User: The target is a Pseudomonadota addiction module antitoxin, possibly just one domain of it: MPELEWSPKARAELLALIEYIADENPDAAQHLKDDIEVKAAKLPEHPKLYREGRVAGTREMIVTANYIVVYKETDAAVRILNVIHAAMQWPPV

The starting design is a nanobody, numbered sequentially along its chain: QVQLAESGGGLVQPGGSLRLSCSASGGFSYILVVGWYRQAPGKQRELVASIAFYLNGATNYADSVKGRFTISRDNVEKRVYLEMNNLKPEDTAVYYCNASRLYDSYWGQGTQVTVSS

The two are predicted to dock like this:
């Protein structure tokens, strides 16, 4: 079974996002964290579920209208590369 | 409802500089990312630069402006700036500030930047 791996960068981005939201709305932060983790956990079984990303070899899991999870399929795993606002990823659409 | 106001546009010669400013009613509470976009006549609106209000102020730039434009944030004055240097005729556009939250975003009315000799 392919594994789910979180790059250190993606883990840090998720934490920063969740902590920022939680400062003002802890319930929204928890809901978002759970939603991201549930969706990401499905990727090893369905690695091509989401569209190809802006960077060759990656795909983009839609979390909200503004936020995406960038991941790639490797031989042994699905690796989460980023949790970012769409406007912070280059090139833009 | 957040209301955004842009300022700092104008007419400038090639090679010149302008500093755009974006302010939000009540400040930038609950805002995750501010972006500067531009739209030239007959073209689609394009992202120029963006800054995150978390991630230690991470920034991003379009290749066409990298090295010439700088986006920054002033927490004391509660403003986001776009410093535009070495301006070219191709930079002529209406520039818009967009402040986004997790699910939605807000646009300003825009400020005209014209680079012409």
């Amino acid at each position: 079974m392919p594994e789910l791996e979180w790059s250190p960068k993606a883990r840090a981005e998720l934490l920063a996002l969740i902590e920022y939201i939680a400062d003002e709305n802890p319930d929204a932060a928890q809901h978002l964290k759970d939603d991201i983790e549930v969706k990401a956990a499905k990727l090893p079984e369905h690695p091509k579920l989401y569209r190809e990303g802006r960077v060759a070899g990656t795909r983009e899991m839609i979390v909200t209208a503004n936020y995406i999870v960038v991941y790639k399929e490797t031989d042994a795993a699905v690796r989460i590369l980023n949790v970012i606002h769409a406007a912070m990823q280059w090139p833009p659409v | 409802q957040v209301q955004l106001a842009e300022s700092g546009g104008g007419l400038v010669q090639p090679g010149g500089s302008l500093r755009l400013s974006c302010s939000a009613s009540g400040g930038f509470s609950y805002i995750l990312v501010v972006g500067w976009y531009r739209q030239a006549p007959g073209k689609q609106r394009e992202l120029v630069a963006s800054i995150a209000f978390y991630l230690n102020g991470a920034t991003n730039y379009a290749d066409s402006v990298k090295g010439r434009f700088t986006i920054s944030r002033d927490n004391v004055e509660k403003r986001v700036y776009l410093e535009m240097n070495n301006l070219k005729p191709e930079d002529t556009a209406v520039y818009y500030c967009n402040a986004s939250r997790l699910y939605d975003s807000y646009w300003g009315q825009g400020t005209q930047v014209t680079v012409s000799s």

How does it sit?

Reply: All three CDR loops reach the target. Binder L32 and Y54 lie against the target's helical residues L17 and Y20 and its strand residue Y67. CDR3 hydrogen-bonds to the target's T64, N66 and H85, while binder L102 nestles among target I21, L32, T64 and Y67. Framework residues help cover the target's A87, M88 and W90. Every structure and outcome here is computed, with no experiment to confirm it.

User: What happens with Y103R and D104S in CDR3?

Reply: The variant ranks far lower than the start. Binder Y103 rests against target T64, and the backbone of binder D104 hydrogen-bonds to target N66. After the substitutions, the nanobody cannot be placed reliably. The pair makes the loop more positive, which may be unwelcome, but their effects cannot be separated.

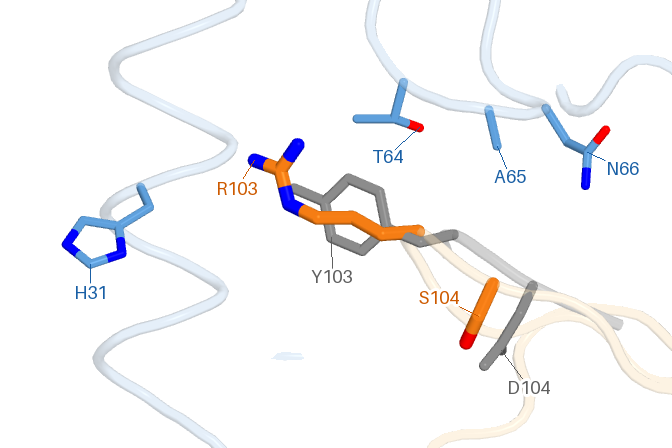
Y103R and D104S near target T64, A65 and N66, with old side chains gray, new ones orange and target residues blue. The close-ups each come from a single predicted structure, whose polar contacts are dashed; only those that persist from model to model count as bonds in the text.

User: And S100N with Y103W?

Reply: Together they are predicted to weaken binding greatly. The original S100 hydrogen-bonds to target H85, and Y103 meets target T64. Both replacements are larger and might crowd CDR3, though no dependable pose emerges to show this.

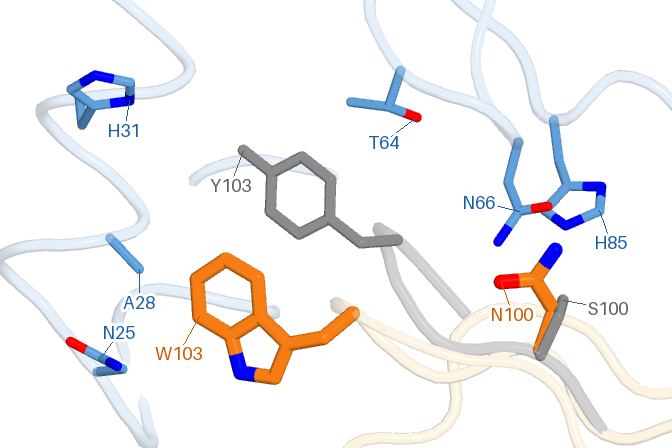
S100N and Y103W laid onto the earlier design's pose, near target T64, N66 and H85.

User: How about Y54K and T59Q in CDR2?

Reply: This variant falls far below the start, with its placement uncertain. Binder Y54 covers target A16, L17, Y20 and Y67 and hydrogen-bonds to Y67, whereas T59 only grazes target M88. Putting a charge on that largely nonpolar patch is the likelier problem, although lysine is not tested alone.

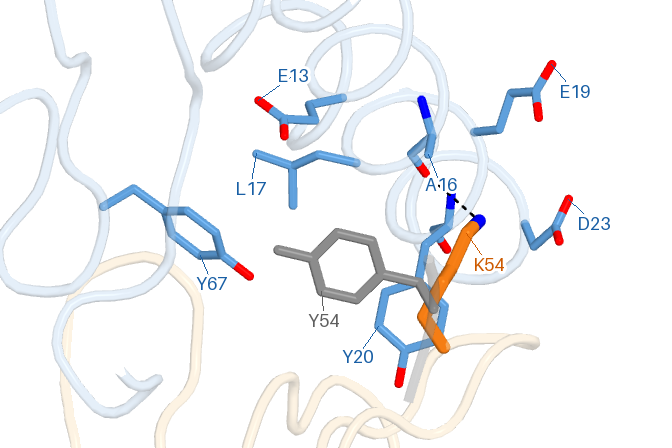
Y54K near target A16, L17, Y20 and Y67.

User: What does Y54W do by itself?

Reply: It ranks far lower. Tryptophan remains aromatic, but tyrosine's contacts around target Y20 and Y67 give way to an unresolved binding mode. The larger ring may not fit with the surrounding binder residues as they stand.

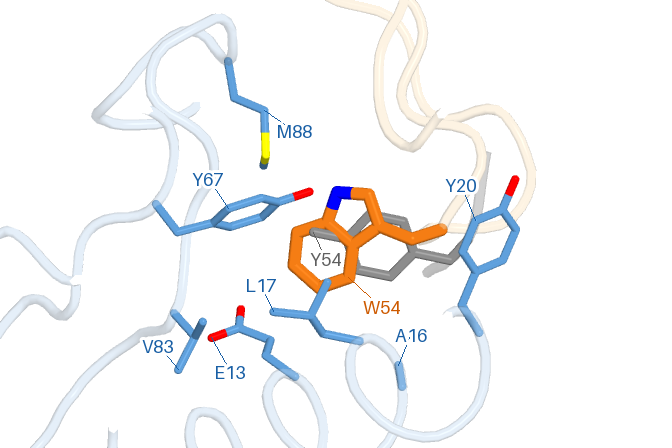
Y54W among target L17, Y20, Y67 and M88.

User: What about Y30N in CDR1 with Y103E in CDR3?

Reply: The pair is predicted to strengthen binding and becomes the current lead. Binder Y30 lies against target E24, which N30 only brushes. E103 keeps the contact with target T64 and adds a hydrogen bond to the backbone of target A65, while binder L102 gains a backbone-to-backbone bond with target N66. A carboxylate is a good acceptor for backbone amides, so firmer CDR3 anchoring is plausible, but neither substitution is isolated.

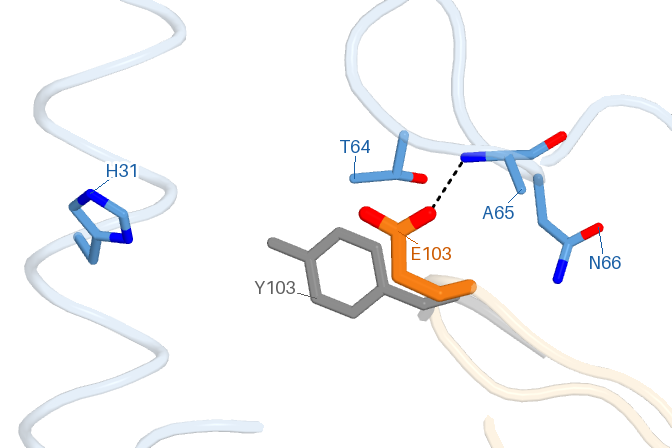
Y103E beside target T64, A65 and N66.

User: How does Y54W fare on this background?

Reply: It ranks far below the current lead. Tyrosine's seat against target A16, L17, Y20 and Y67 is again replaced by an unreliable pose, so N30 and E103 do not appear to help accommodate tryptophan.

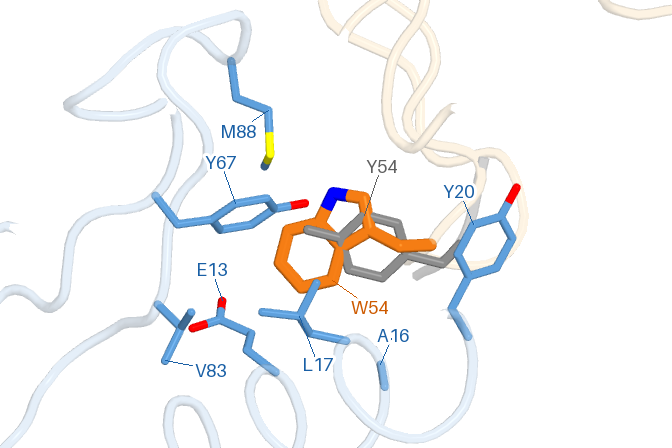
Y54W near target E13, L17, Y20 and Y67.

User: And F53D, next door in CDR2?

Reply: Binding is predicted to weaken. Binder F53 leans on target Y20, whereas aspartate makes no lasting contact. A short, charged side chain probably cannot replace the nonpolar surface of the ring.

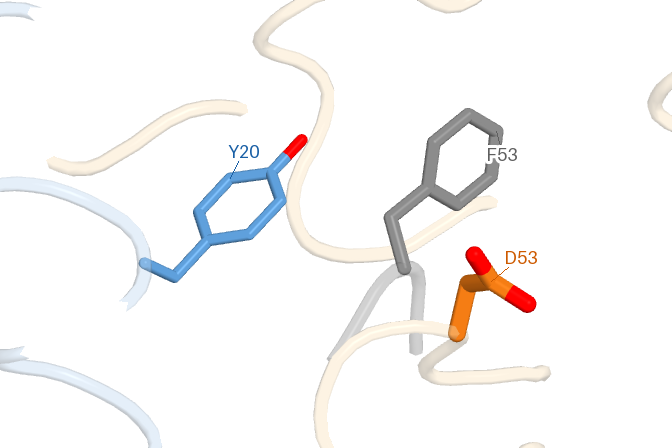
F53D beside target Y20.

User: What does Y54F do?

Reply: It ranks lower than the current lead. Phenylalanine still covers target A16, L17, Y20 and Y67, but without the hydroxyl, the hydrogen bond to Y67 disappears. Binder F53 also loses target Y20, and binder L55 loses target E13. That bond may help hold the whole loop in position.

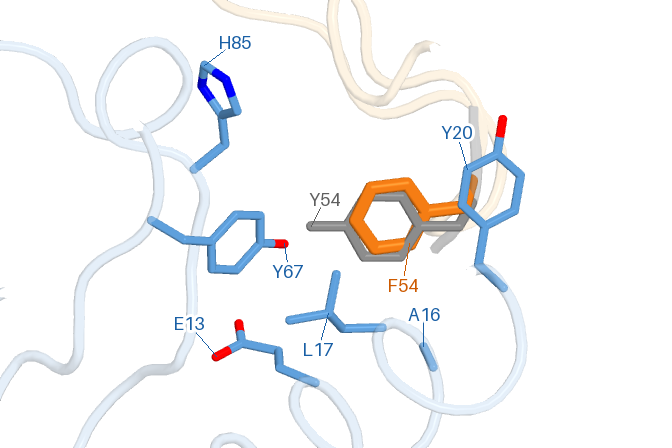
Y54F among target A16, L17, Y20 and Y67.

User: What if Y54W comes with E103Q?

Reply: Predicted binding is much weaker. W54 reaches further, to target E13 and M88, but lacks the hydrogen bond to target Y67. Q103 keeps target T64 but loses the bond to A65. Elsewhere, binder L32 and R101 gain target H85 and V33 gains target A87, while binder L47 and S50 lose A87 and L55 loses E13. The new contacts apparently do not offset the lost ones.

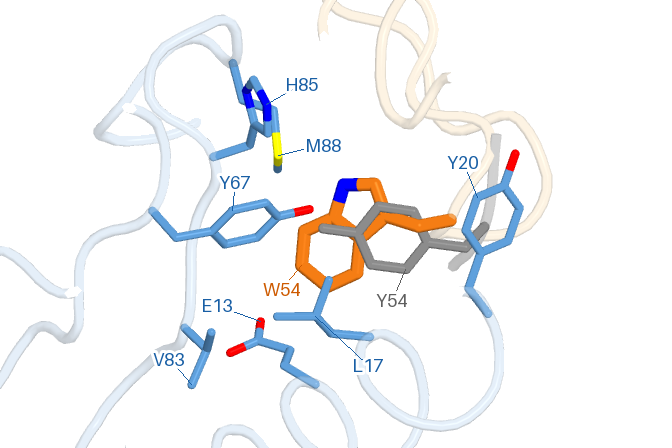
Y54W near target E13, Y20, Y67 and M88.

User: How about S105N in CDR3?

Reply: This variant ranks higher and takes over as the current lead. Serine has no persistent target contact, whereas the longer asparagine hydrogen-bonds to target N66, probably securing a residue that CDR3 already holds. Binder N60 also picks up target W90, while F53 slips off target Y20 in this prediction.

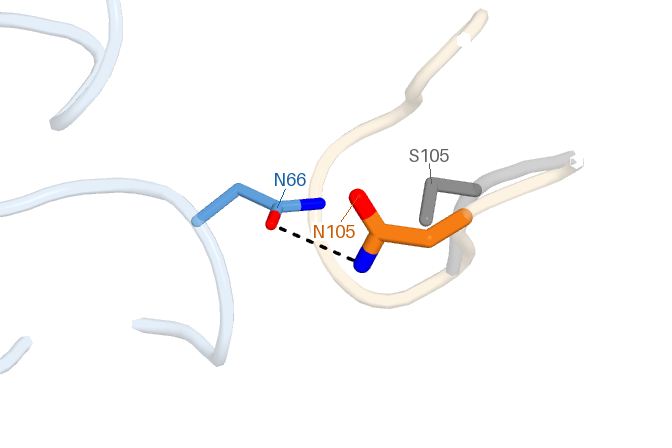
S105N beside target N66.

User: And V33A in CDR1 together with Y54W?

Reply: The combination is predicted to strengthen binding, so both substitutions carry forward. Binder V33 contacts target H85 and M88, whereas alanine only skims M88. W54 keeps tyrosine's contacts, including a hydrogen bond to target Y67, and adds target E13 and I84. Binder S29 and N30 now hydrogen-bond to target E24, L47 shifts from target A87 to M88, and S50 lets go of A87.

Every earlier W54 variant retains V33, so alanine may give the interface room to settle around the larger ring. That is an inference, since V33A is not tested alone and N105 is also present now.

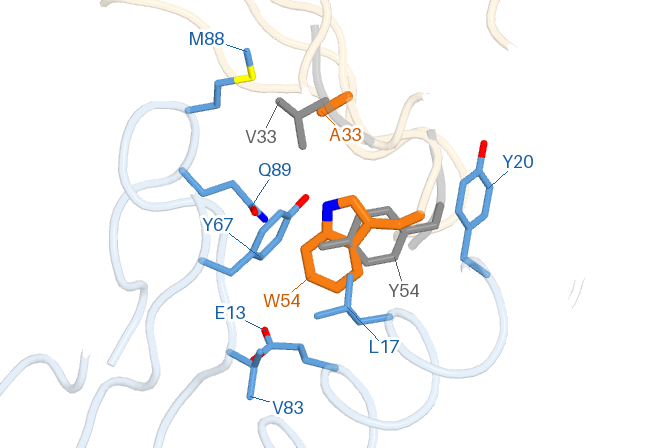
V33A and Y54W near target E13, Y20, Y67 and M88.

User: What about G35N in CDR1 with S100Y?

Reply: They rank far below the current lead. Binder G35 lies just within reach of target M88, and S100 now hydrogen-bonds to target N66 and H85. Both substitutions add bulk where space may be scarce, and the prediction settles on no clear arrangement.

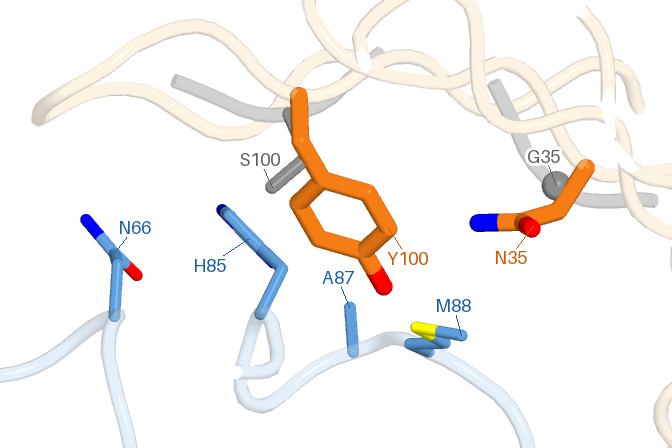
G35N and S100Y near target N66, H85 and M88.

User: And S100T with R101Y?

Reply: A large loss of binding is predicted, with no trustworthy pose. Threonine keeps the hydroxyl of binder S100 but adds a branch, while tyrosine removes the charge of R101, whose backbone bonds to target N66. Either could disturb the loop's shape.

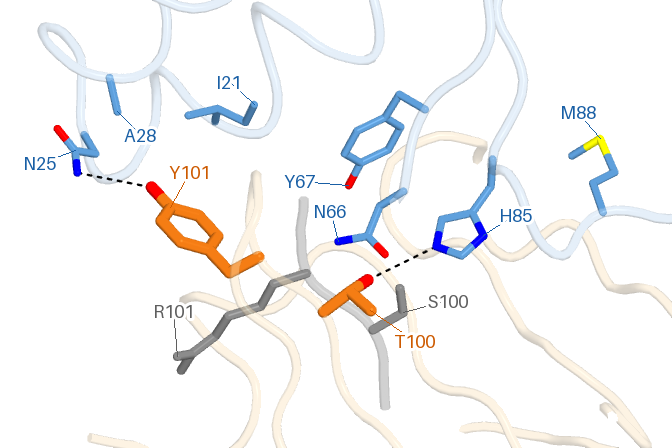
S100T and R101Y near target N66, Y67 and H85.

User: What do N30A and A33L do in CDR1?

Reply: The variant ranks far lower and cannot be positioned with confidence. Alanine lacks the amide of binder N30, which hydrogen-bonds to target E24, and leucine restores bulk beside target M88. This fits the idea that W54 needs a small residue at binder position 33, without proving it.

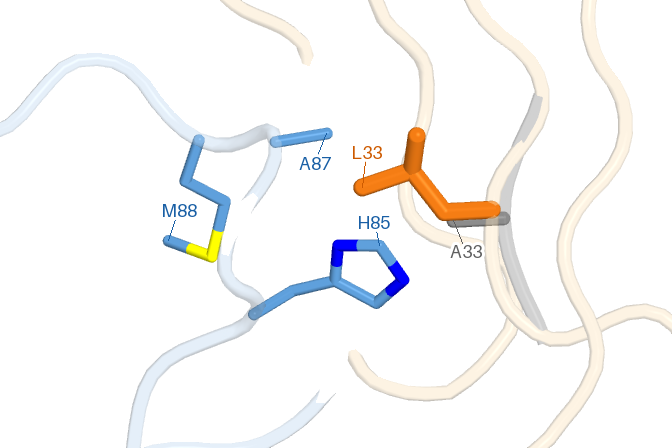
A33L near target H85, A87 and M88.

User: How about S50N with W54Y in CDR2?

Reply: These are predicted to weaken binding. Binder S50 sits against target M88 and hydrogen-bonds to its backbone, whereas asparagine hardly reaches it. Y54 keeps target A16, L17 and Y20 but loses E13, Y67 and I84. Binder L47, N60 and N98 also lose their M88 contacts, although binder L32, L47 and L55 gain target I21, A87 and E13, respectively. The looser hold on M88 and Y67 may explain the drop, but either substitution could be responsible.

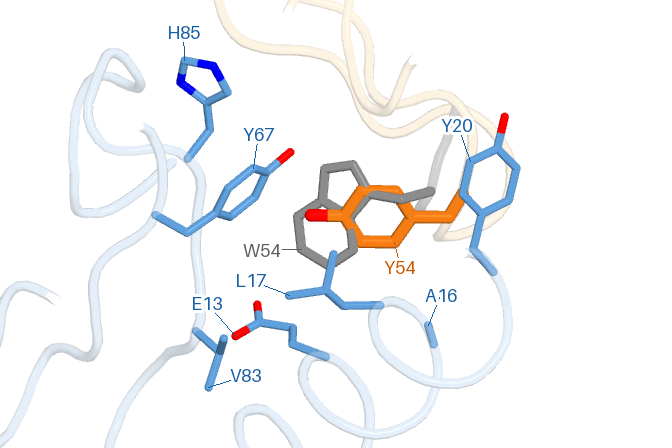
W54Y among target A16, L17, Y20 and Y67.

User: And W54V with L102I?

Reply: That pair ranks far lower, leaving the pose undetermined. Valine cannot match the reach of binder W54 or hydrogen-bond to target Y67 through its side chain. Isoleucine branches closer to the backbone than leucine, which might spoil the fit of binder position 102 among target I21, L32, T64 and Y67.

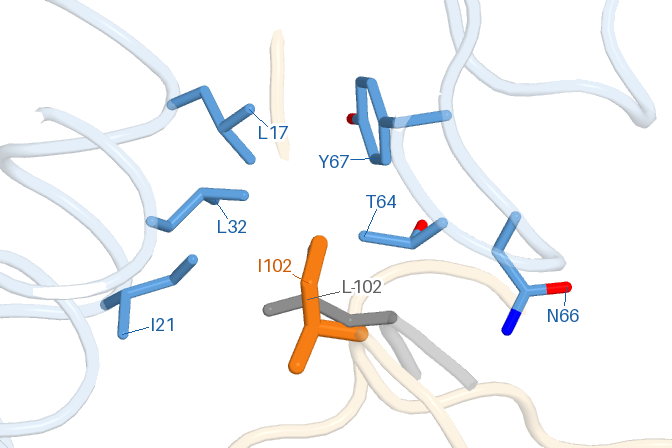
L102I among target I21, L32, T64 and Y67.

User: What happens with L32S in CDR1 and S100Y?

Reply: Predicted binding weakens sharply, and no convincing complex emerges. Binder L32 covers target L17, Y20 and Y67, a patch that a small polar serine probably leaves unfilled. Tyrosine again puts a large ring where binder S100 bonds to target N66 and H85. Their separate effects are unknown.

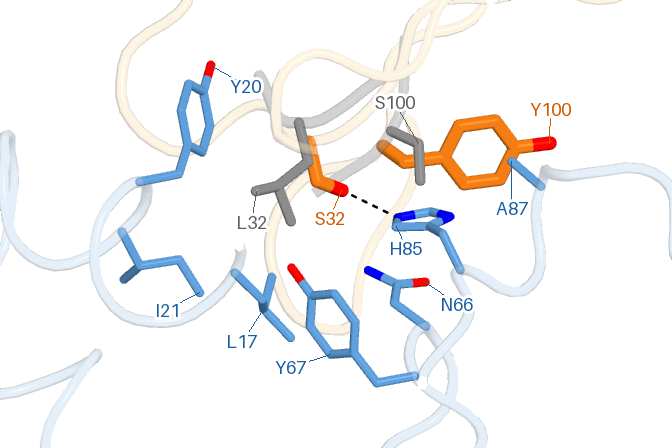
L32S and S100Y near target L17, Y20, N66, Y67 and H85.

User: Which design ranks highest overall?

Reply: The one carrying Y30N, V33A, Y54W, Y103E and S105N, which ranks far above the start and has a confidently predicted interface: QVQLAESGGGLVQPGGSLRLSCSASGGFSNILAVGWYRQAPGKQRELVASIAFWLNGATNYADSVKGRFTISRDNVEKRVYLEMNNLKPEDTAVYYCNASRLEDNYWGQGTQVTVSS

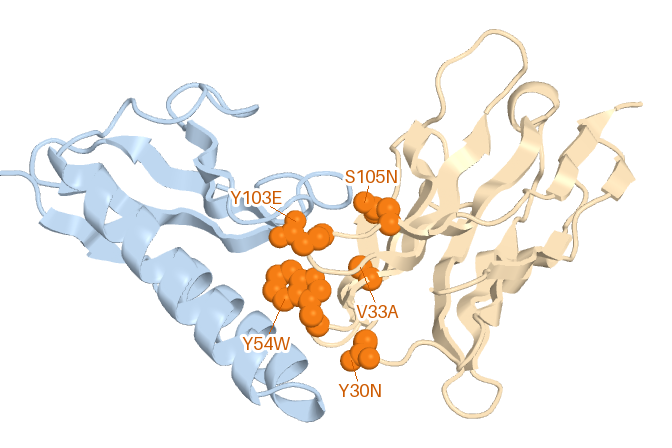
The final complex, with the target pale blue, the binder pale orange and side chains that differ from the start as orange spheres.

User: What does this target want from a binder?

Reply: The predictions favor nonpolar cover over target L17, Y20, I21 and Y67, supplied by leucines at binder positions 32 and 102 and aromatic rings at 53 and 54. Position 54 does best when it also hydrogen-bonds to target Y67, as tyrosine or, alongside alanine at 33, as tryptophan.

Around that core, they favor polar partners: binder S29 and N30 for target E24, S50 and N60 for the backbone of target M88, and E103 for the backbone of target A65. Target N66 is held by the CDR3 backbone together with binder S100 and N105, and S100 also reaches target H85.

They disfavor aspartate at binder position 53, phenylalanine at 54, and tryptophan at 54 while V33 remains. Anything larger than serine at 100 also looks risky, as does replacing either leucine, although that evidence comes only from paired substitutions.